Side-chain swaps in a nanobody against a Bifidobacterium metallopeptidase family protein

The target is a metallopeptidase family protein from Bifidobacterium: MFGTRLPRYRTRTGMFDDMVAAQVRRLGQAWPELIRPLQFAVEDVPPSDPTPWQTEPNMTSQCFPASHGIPARVVLYRMPLQTEASTKLELQLAVRDELVARIAELYGRRPEEIDPDWGL

The starting nanobody, numbered sequentially rather than by an antibody scheme: QVQLVETGGGLVQPGGSLRLSCTASGFLSDNYRMYWVRQAPGKGLEWLSGIYYDVGIDSYARSVKGRFTISRDNAKNTLYLQMNSLQPDDTAVYFCVKIERGDDDDEEFEYWGQGTQVTVSS

Predicted starting complex, target first:
């Protein structure tokens, strides 16, 4: 009676988070040593307080190097990315490209070294 | 069928902490999502935080980021919500929700627990 089971229509939020999970899984299979130490998160909007080195309007993602016993972290911002993409395919590619770019940034590599299809 | 049981609610003073638990049972897929949501008296549902078990992705609503921490224990099929710095506005029934994938990629099912009451009051 409680915990009623109902079919659920996919939402933009659920679809976005699924896309992120699929990309992290794909990259982790290809690059387990690079991906396993990282933390990933999805947040609705970027921080409103500017930092001196990472303030841009409509920030779509951010990475944070490992520090003080805290693992390195990659954050994607759901609302700016969903606003920029017009189609599901555009959103999938944007999610891929943002993840790859931030991971490459953390490791001092070119994005194409992580994913040869980056940007294509 | 999936069943969810929340525990850990109660009465707490402002500034206090509580840890909610949600134990899932029944058929569980490897690739699933769980959420915490709450409903304050006379208000709609508010999503708080979510996690993907298989890849360890977490997410938080801005209203609770920095105060609440979602975590899991896969061996016990248990989801936790550590709530710190509680304020009267956090008073609500807290629900655990599991999203389970159906046989088709476009088919998802939501399972809800009965909820646990959290009351923040002096």
């Amino acid at each position: 009676m409680f915990g009623t089971r109902l079919p659920r229509y996919r939402t933009r939020t659920g679809m976005f988070d699924d896309m992120v999970a699929a990309q992290v899984r794909r990259l982790g299979q290809a690059w387990p040593e690079l991906i396993r130490p990282l933390q990933f998160a999805v947040e609705d909007v970027p921080p409103s307080d500017p930092t001196p080195w990472q303030t841009e309007p409509n920030m779509t993602s951010q990475c944070f190097p490992a520090s003080h016993g805290i693992p390195a972290r990659v954050v994607l911002y759901r609302m700016p990315l969903q606003t920029e993409a017009s189609t599901k395919l555009e959103l999938q590619l944007a999610v891929r490209d943002e993840l790859v770019a931030r991971i490459a940034e953390l490791y001092g590599r070119r994005p194409e070294e992580i994913d040869p299809d980056w940007g294509l | 069928q999936v069943q969810l049981v929340e525990t850990g609610g109660g009465l707490v003073q402002p500034g206090g902490s509580l840890r909610l638990s949600c134990t899932a049972s029944g058929f569980l897929s490897d690739n699933y999502r769980m959420y915490w949501v709450r409903q304050a008296p006379g208000k709609g549902l508010e999503w708080l935080s979510g996690i993907y078990y298989d890849v360890g992705i977490d997410s938080y609503a801005r209203s609770v980021k920095g105060r609440f921490t979602i975590s899991r224990d896969n061996a016990k099929n248990t989801l936790y919500l550590q709530m710190n710095s509680l304020q009267p506005d956090d008073t609500a029934v807290y629900f655990c929700v599991k999203i389970e994938r159906g046989d088709d990629d476009d088919e998802e099912f939501e399972y809800w627990g009965q909820g646990t009451q959290v009351t923040v009051s002096s």

All structures and effects on binding described here are computed predictions, not laboratory measurements.

1. Engineered into the starting nanobody, I57V greatly tightens predicted binding. In CDR2, I57 lies against V20, A21 and V24 on a target helix and F40 and A41 on a target strand. Valine, one carbon smaller, keeps only V24 and F40, but its neighbors gain: binder V55 reaches target V24, binder G56 forms a backbone hydrogen bond with target F40, and binder S59 hydrogen-bonds to target D17. The smaller side chain probably lets the whole loop settle closer. This variant becomes the current lead.

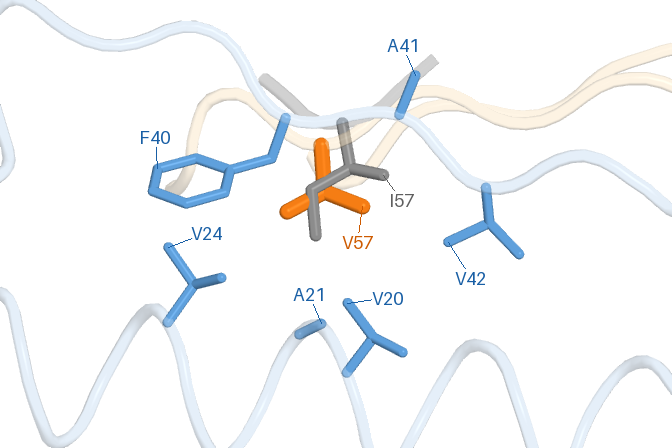
I57V beside target V20, A21, V24, F40, A41 and V42, with the old side chain gray, the new one orange and target residues blue. The close-ups each come from a single predicted structure, whose polar contacts are dashed; the text follows the consensus of the predictions, so the two can differ.

2. Where D54Y+G56I+D58A+E110H is made, predicted affinity falls sharply. Binder Y54 rests against target V24 and R25 but gives up the salt bridge to R25, while H110 in CDR3 trades a salt bridge with target R10 for a hydrogen bond to the backbone of target T4. Binder I56 and A58 still pair with the target strand, yet the pose shifts and binder V55 and V57 lose helix contacts. The lost charge pairs are plausible causes, though no swap is isolated.

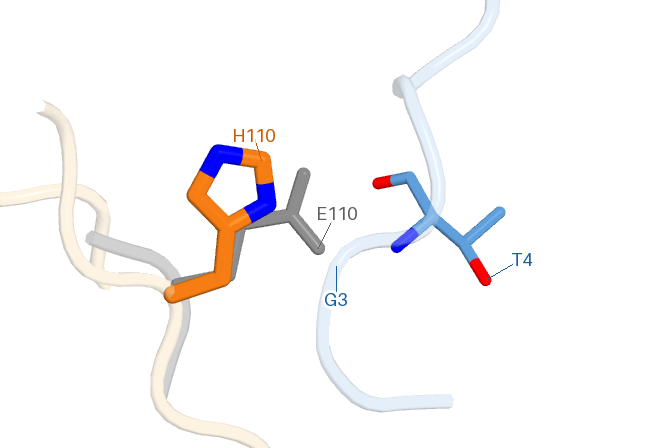
E110H near target G3 and T4, with the old binder superimposed on the new pose.

3. The predicted effect of D54T on binding is strongly unfavorable. In the current lead, D54 of CDR2 forms a salt bridge with R25 on the target helix. With threonine, the nanobody cannot be placed reliably, so its new contacts are unknown. A neutral side chain cannot replace the charge pair, which suggests that this bridge helps anchor the loop.

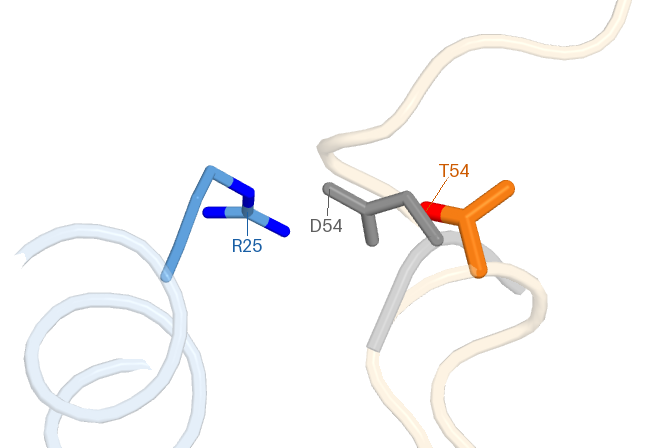
D54T beside target R25.

4. For modelled binding, Y52M+V55T+V57T+E110D is highly detrimental. The current lead's Y52 lies along target D17, D18 and A21 and hydrogen-bonds to both aspartates, its V55 and V57 make nonpolar contacts nearby, and its E110 pairs with target R10. The variant has no dependable pose. Removing the tyrosine ring and hydroxyl, making the valine sites polar and shortening the acid could each contribute.

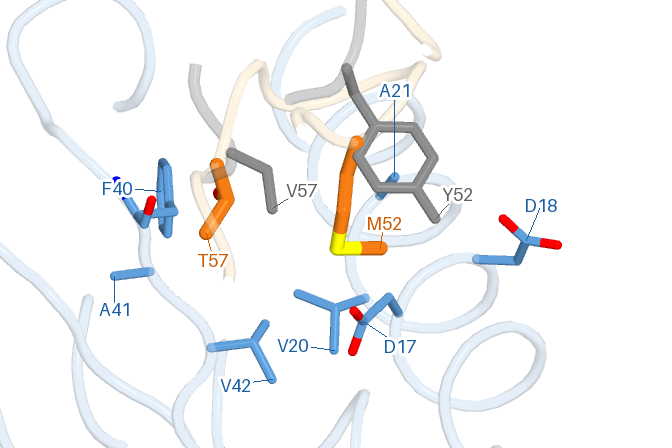
Y52M+V57T laid onto the earlier pose, with target D17, D18, V20, A21, F40, A41 and V42.

5. Introducing R33H+D54Q+D106S+E110M greatly decreases computed affinity. Binder R33, D54 and E110 form salt bridges with target D18, R25 and R10, respectively, whereas binder D106 has no lasting partner. The replacements are all largely uncharged, and the variant's placement is uncertain. Weaker electrostatic attraction is a reasonable explanation, but the loss cannot be divided among the swaps.

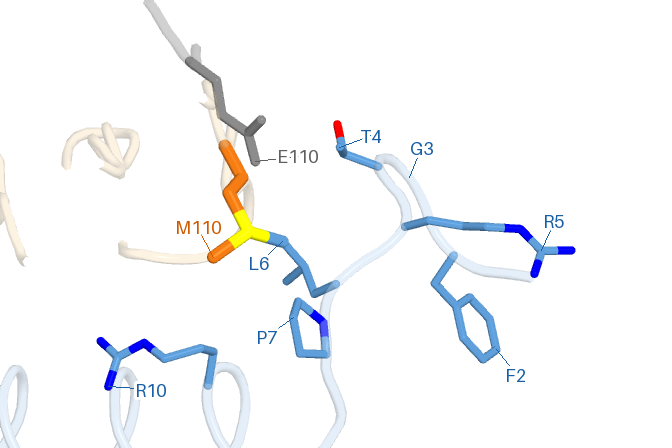
E110M with target F2 through P7 and R10.

6. Built into the current lead, R33N loosens predicted binding. The long, positive R33 in CDR1 forms a salt bridge with D18 on the target helix. Asparagine is shorter and neutral and only grazes that residue, so the position seems to need charge, reach or both.

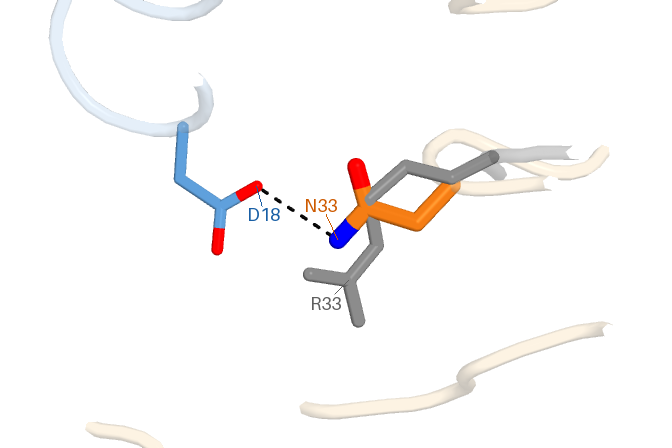
R33N beside target D18.

7. Where V55A is made, expected affinity drops steeply. Binder V55 covers A21, V24 and R25 on the target helix, and the alanine variant finds no trustworthy pose. Its lone methyl group probably leaves this patch underfilled. The benefit of trimming position 57 evidently does not extend to its neighbor.

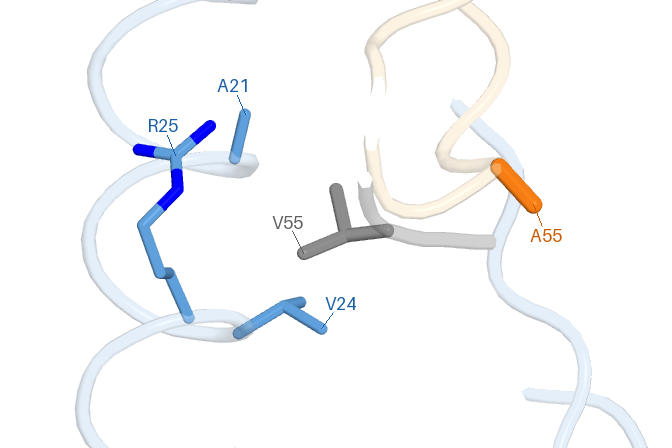
V55A laid onto the earlier pose, with target A21, V24 and R25.

8. The computed effect of D58V on binding is strongly favorable. Both residues pair through their backbone with target F40 and V42, but valine adds a contact with target A41. Valine suits strand geometry and is easier to shield from water than aspartate, which may explain the gain. It comes despite some losses: binder Y52 and G56 give up hydrogen bonds to the backbone of target D17 and F40, respectively, and binder V57 leaves F40. The current lead now carries I57V+D58V.

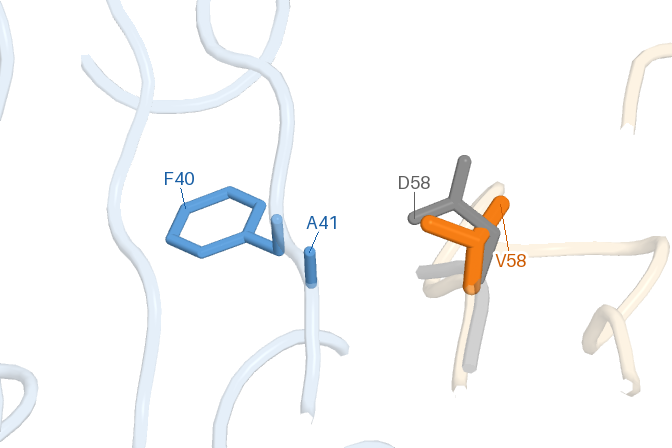
D58V beside target F40 and A41.

9. For predicted binding, N31Y+Y35F+V55I+G56N is roughly neutral. In CDR1, position 31 loses a faint contact with target R25, and position 35 moves from target L6 to Y9. Binder I55 adds target V24, and N56 hydrogen-bonds to the target backbone at R36, L38 and F40. However, binder Y52 and W112 lose some packing, so gains and losses may cancel. The swaps are not kept.

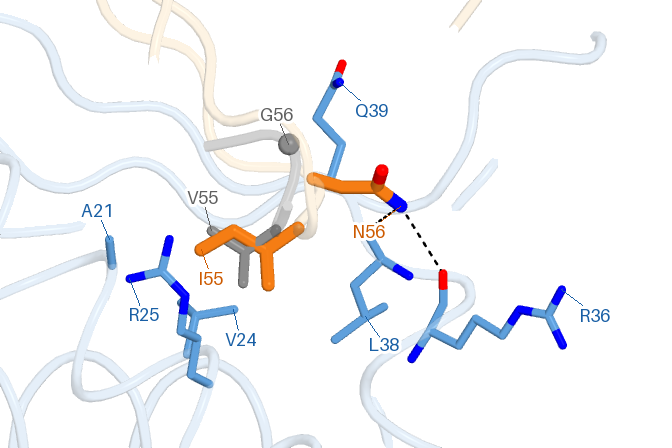
V55I+G56N with target A21, V24, R25, R36, L38 and Q39.

10. Introducing D105T leaves modelled affinity essentially unchanged. Neither aspartate nor threonine at this CDR3 position engages the target consistently, so there is apparently little to gain or lose. The current lead stands.

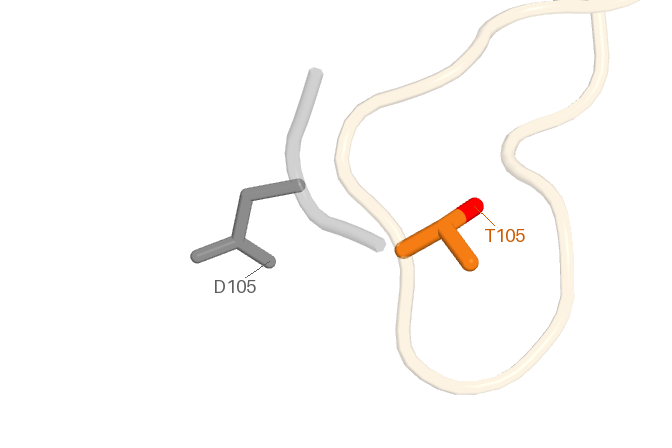
D105T, with the old binder overlaid on the new pose and no target residue near enough to draw.

11. Engineered into the current lead, V57F greatly loosens predicted binding. Binder V57 touches only target V24, whereas phenylalanine spreads over target D17, V20, F40, A41 and V42. Meanwhile, binder framework residues Y60, R62 and K65 lose contacts with target R78, D44 and V45, respectively. The ring may act as a wedge, which fits valine also outperforming isoleucine here. Extra local contact can come at the expense of the wider interface.

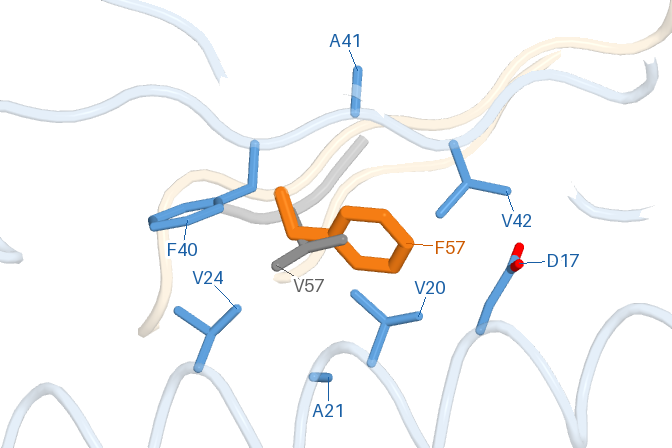
V57F among target D17, V20, A21, V24, F40, A41 and V42.

12. Where S59M is made, computed affinity declines. The hydroxyl of binder S59 in CDR2 hydrogen-bonds to target D17, while methionine merely leans against it. A charged carboxylate is likely better served by a small hydrogen-bond donor than by a longer, nonpolar neighbor.

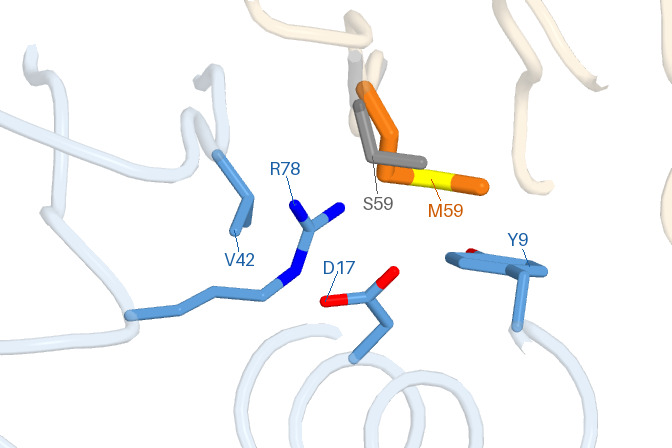
S59M with target Y9, D17, V42 and R78.

13. The expected effect of D54I on binding is strongly unfavorable. The salt bridge to target R25 gives way to a glancing contact. Binder W47, V57 and V97 pick up nonpolar contacts, but binder Y60, R62 and K65 lose the same interactions as with V57F. Together with D54T, this points to the negative charge as the important feature of position 54.

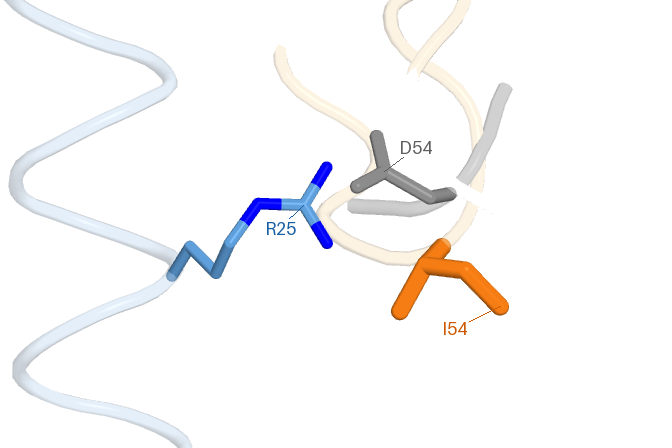
D54I beside target R25.

14. For predicted binding, Y32V+R33K+G56P+D106G is beneficial. Binder G56 only brushes target F40, whereas proline nestles against target V24 and F40 and makes a backbone hydrogen bond with F40. Its ring may also stiffen CDR2. Binder K33 preserves the salt bridge to target D18, and positions 32 and 106 have no persistent contact before or after. Elsewhere, binder Y52 regains its bond to the target D17 backbone, though it and W112 lose some packing and binder E108 approaches the like-charged target D18. Proline is a plausible source of the gain, but no variant isolates it. All four swaps enter the current lead.

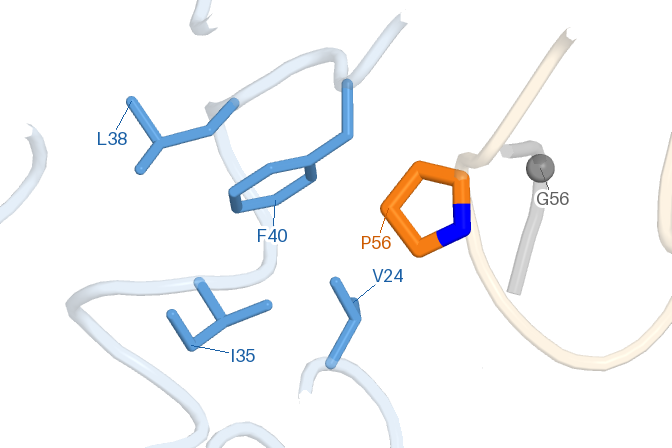
G56P with target V24, I35, L38 and F40.

15. Introducing K33N decreases modelled affinity. The salt bridge to target D18 disappears, asparagine finds no stable partner, and binder R62 loses a hydrogen bond to target D44. Binder E108 no longer sits close to target D18, but any relief seems insufficient. As with R33N, the result argues for a long, positive side chain here.

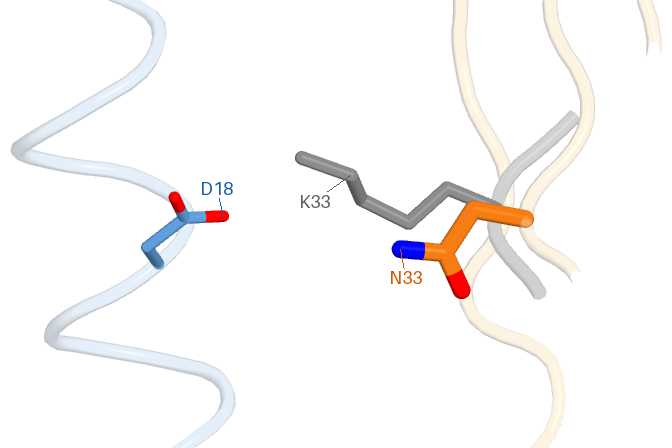
K33N beside target D18.

16. Built into the current lead, D105T roughly preserves predicted binding. As in the earlier background, neither side chain holds a contact with the target, and the swap is not carried forward.

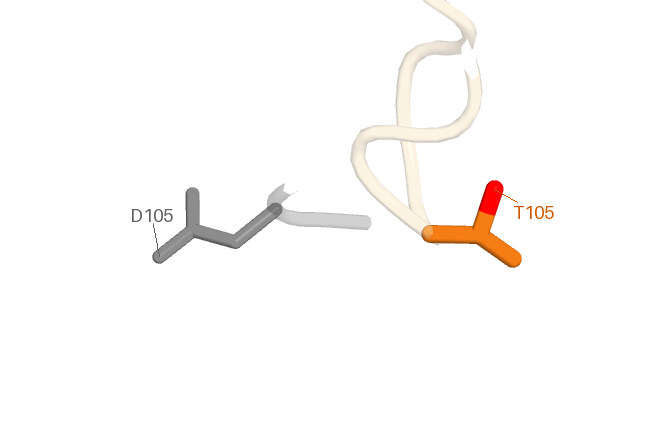
D105T, with the old binder superimposed on the new pose and no target residue within drawing range.

17. Where L28S is made, expected affinity holds about level. This CDR1 position has no regular target contact as leucine or serine, which probably explains its tolerance. The like-charge approach of binder E108 to target D18 disappears without evident benefit, and the current lead stays.

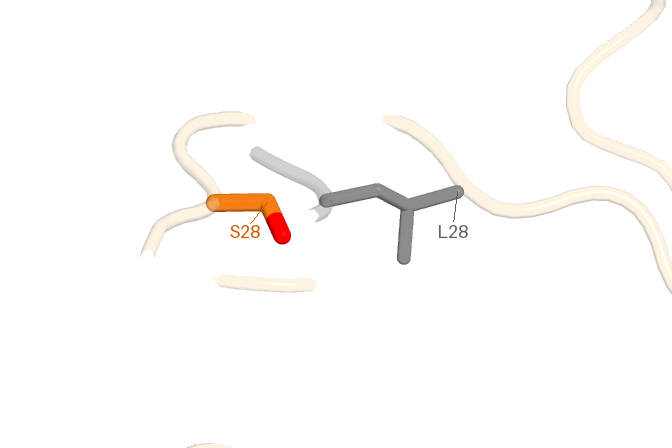
L28S, with the old binder laid onto the new pose and no target residue close enough to show.

The best design overall is variant 14, which carries Y32V+R33K+G56P+I57V+D58V+D106G. It has a confidently modelled interface and is predicted to bind far better than the starting nanobody.

Its sequence is: QVQLVETGGGLVQPGGSLRLSCTASGFLSDNVKMYWVRQAPGKGLEWLSGIYYDVPVVSYARSVKGRFTISRDNAKNTLYLQMNSLQPDDTAVYFCVKIERGDDDGEEFEYWGQGTQVTVSS

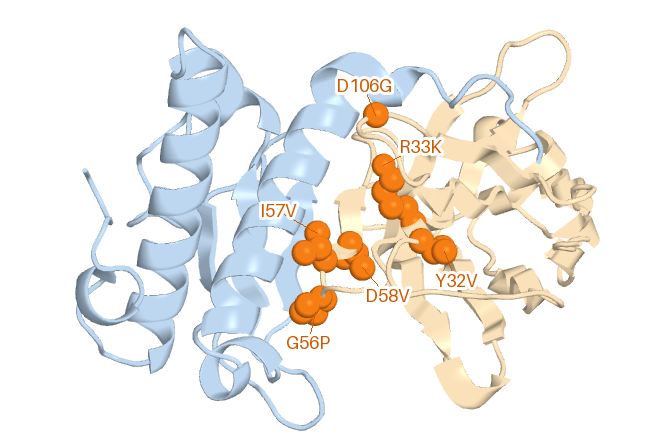
The final complex, with the target pale blue, the binder pale orange and side chains that differ from the start as orange spheres.

The predictions favor a binder whose CDR2 fits against both the target helix from D17 to R25 and the target strand from F40 to V42. The helix's charges call for matching partners: aspartate at binder position 54 for target R25, lysine or arginine at 33 for target D18, and serine at 59 for target D17. Binder Y52 also lies along this helix, and framework Y60, R62 and K65 extend the interface along target V42 to V45, though none of these is tested alone.

The nonpolar positions appear to need a close match in size. The predictions favor valine at binder positions 55, 57 and 58, with isoleucine at 55 tolerated in one combination and proline at 56 part of a beneficial one. They argue against neutralizing 33 or 54, shrinking 55 to alanine, enlarging 57 or replacing the hydroxyl at 59 with nonpolar bulk. The swaps at binder positions 28 and 105, which lack lasting target contacts, offer no predicted gain.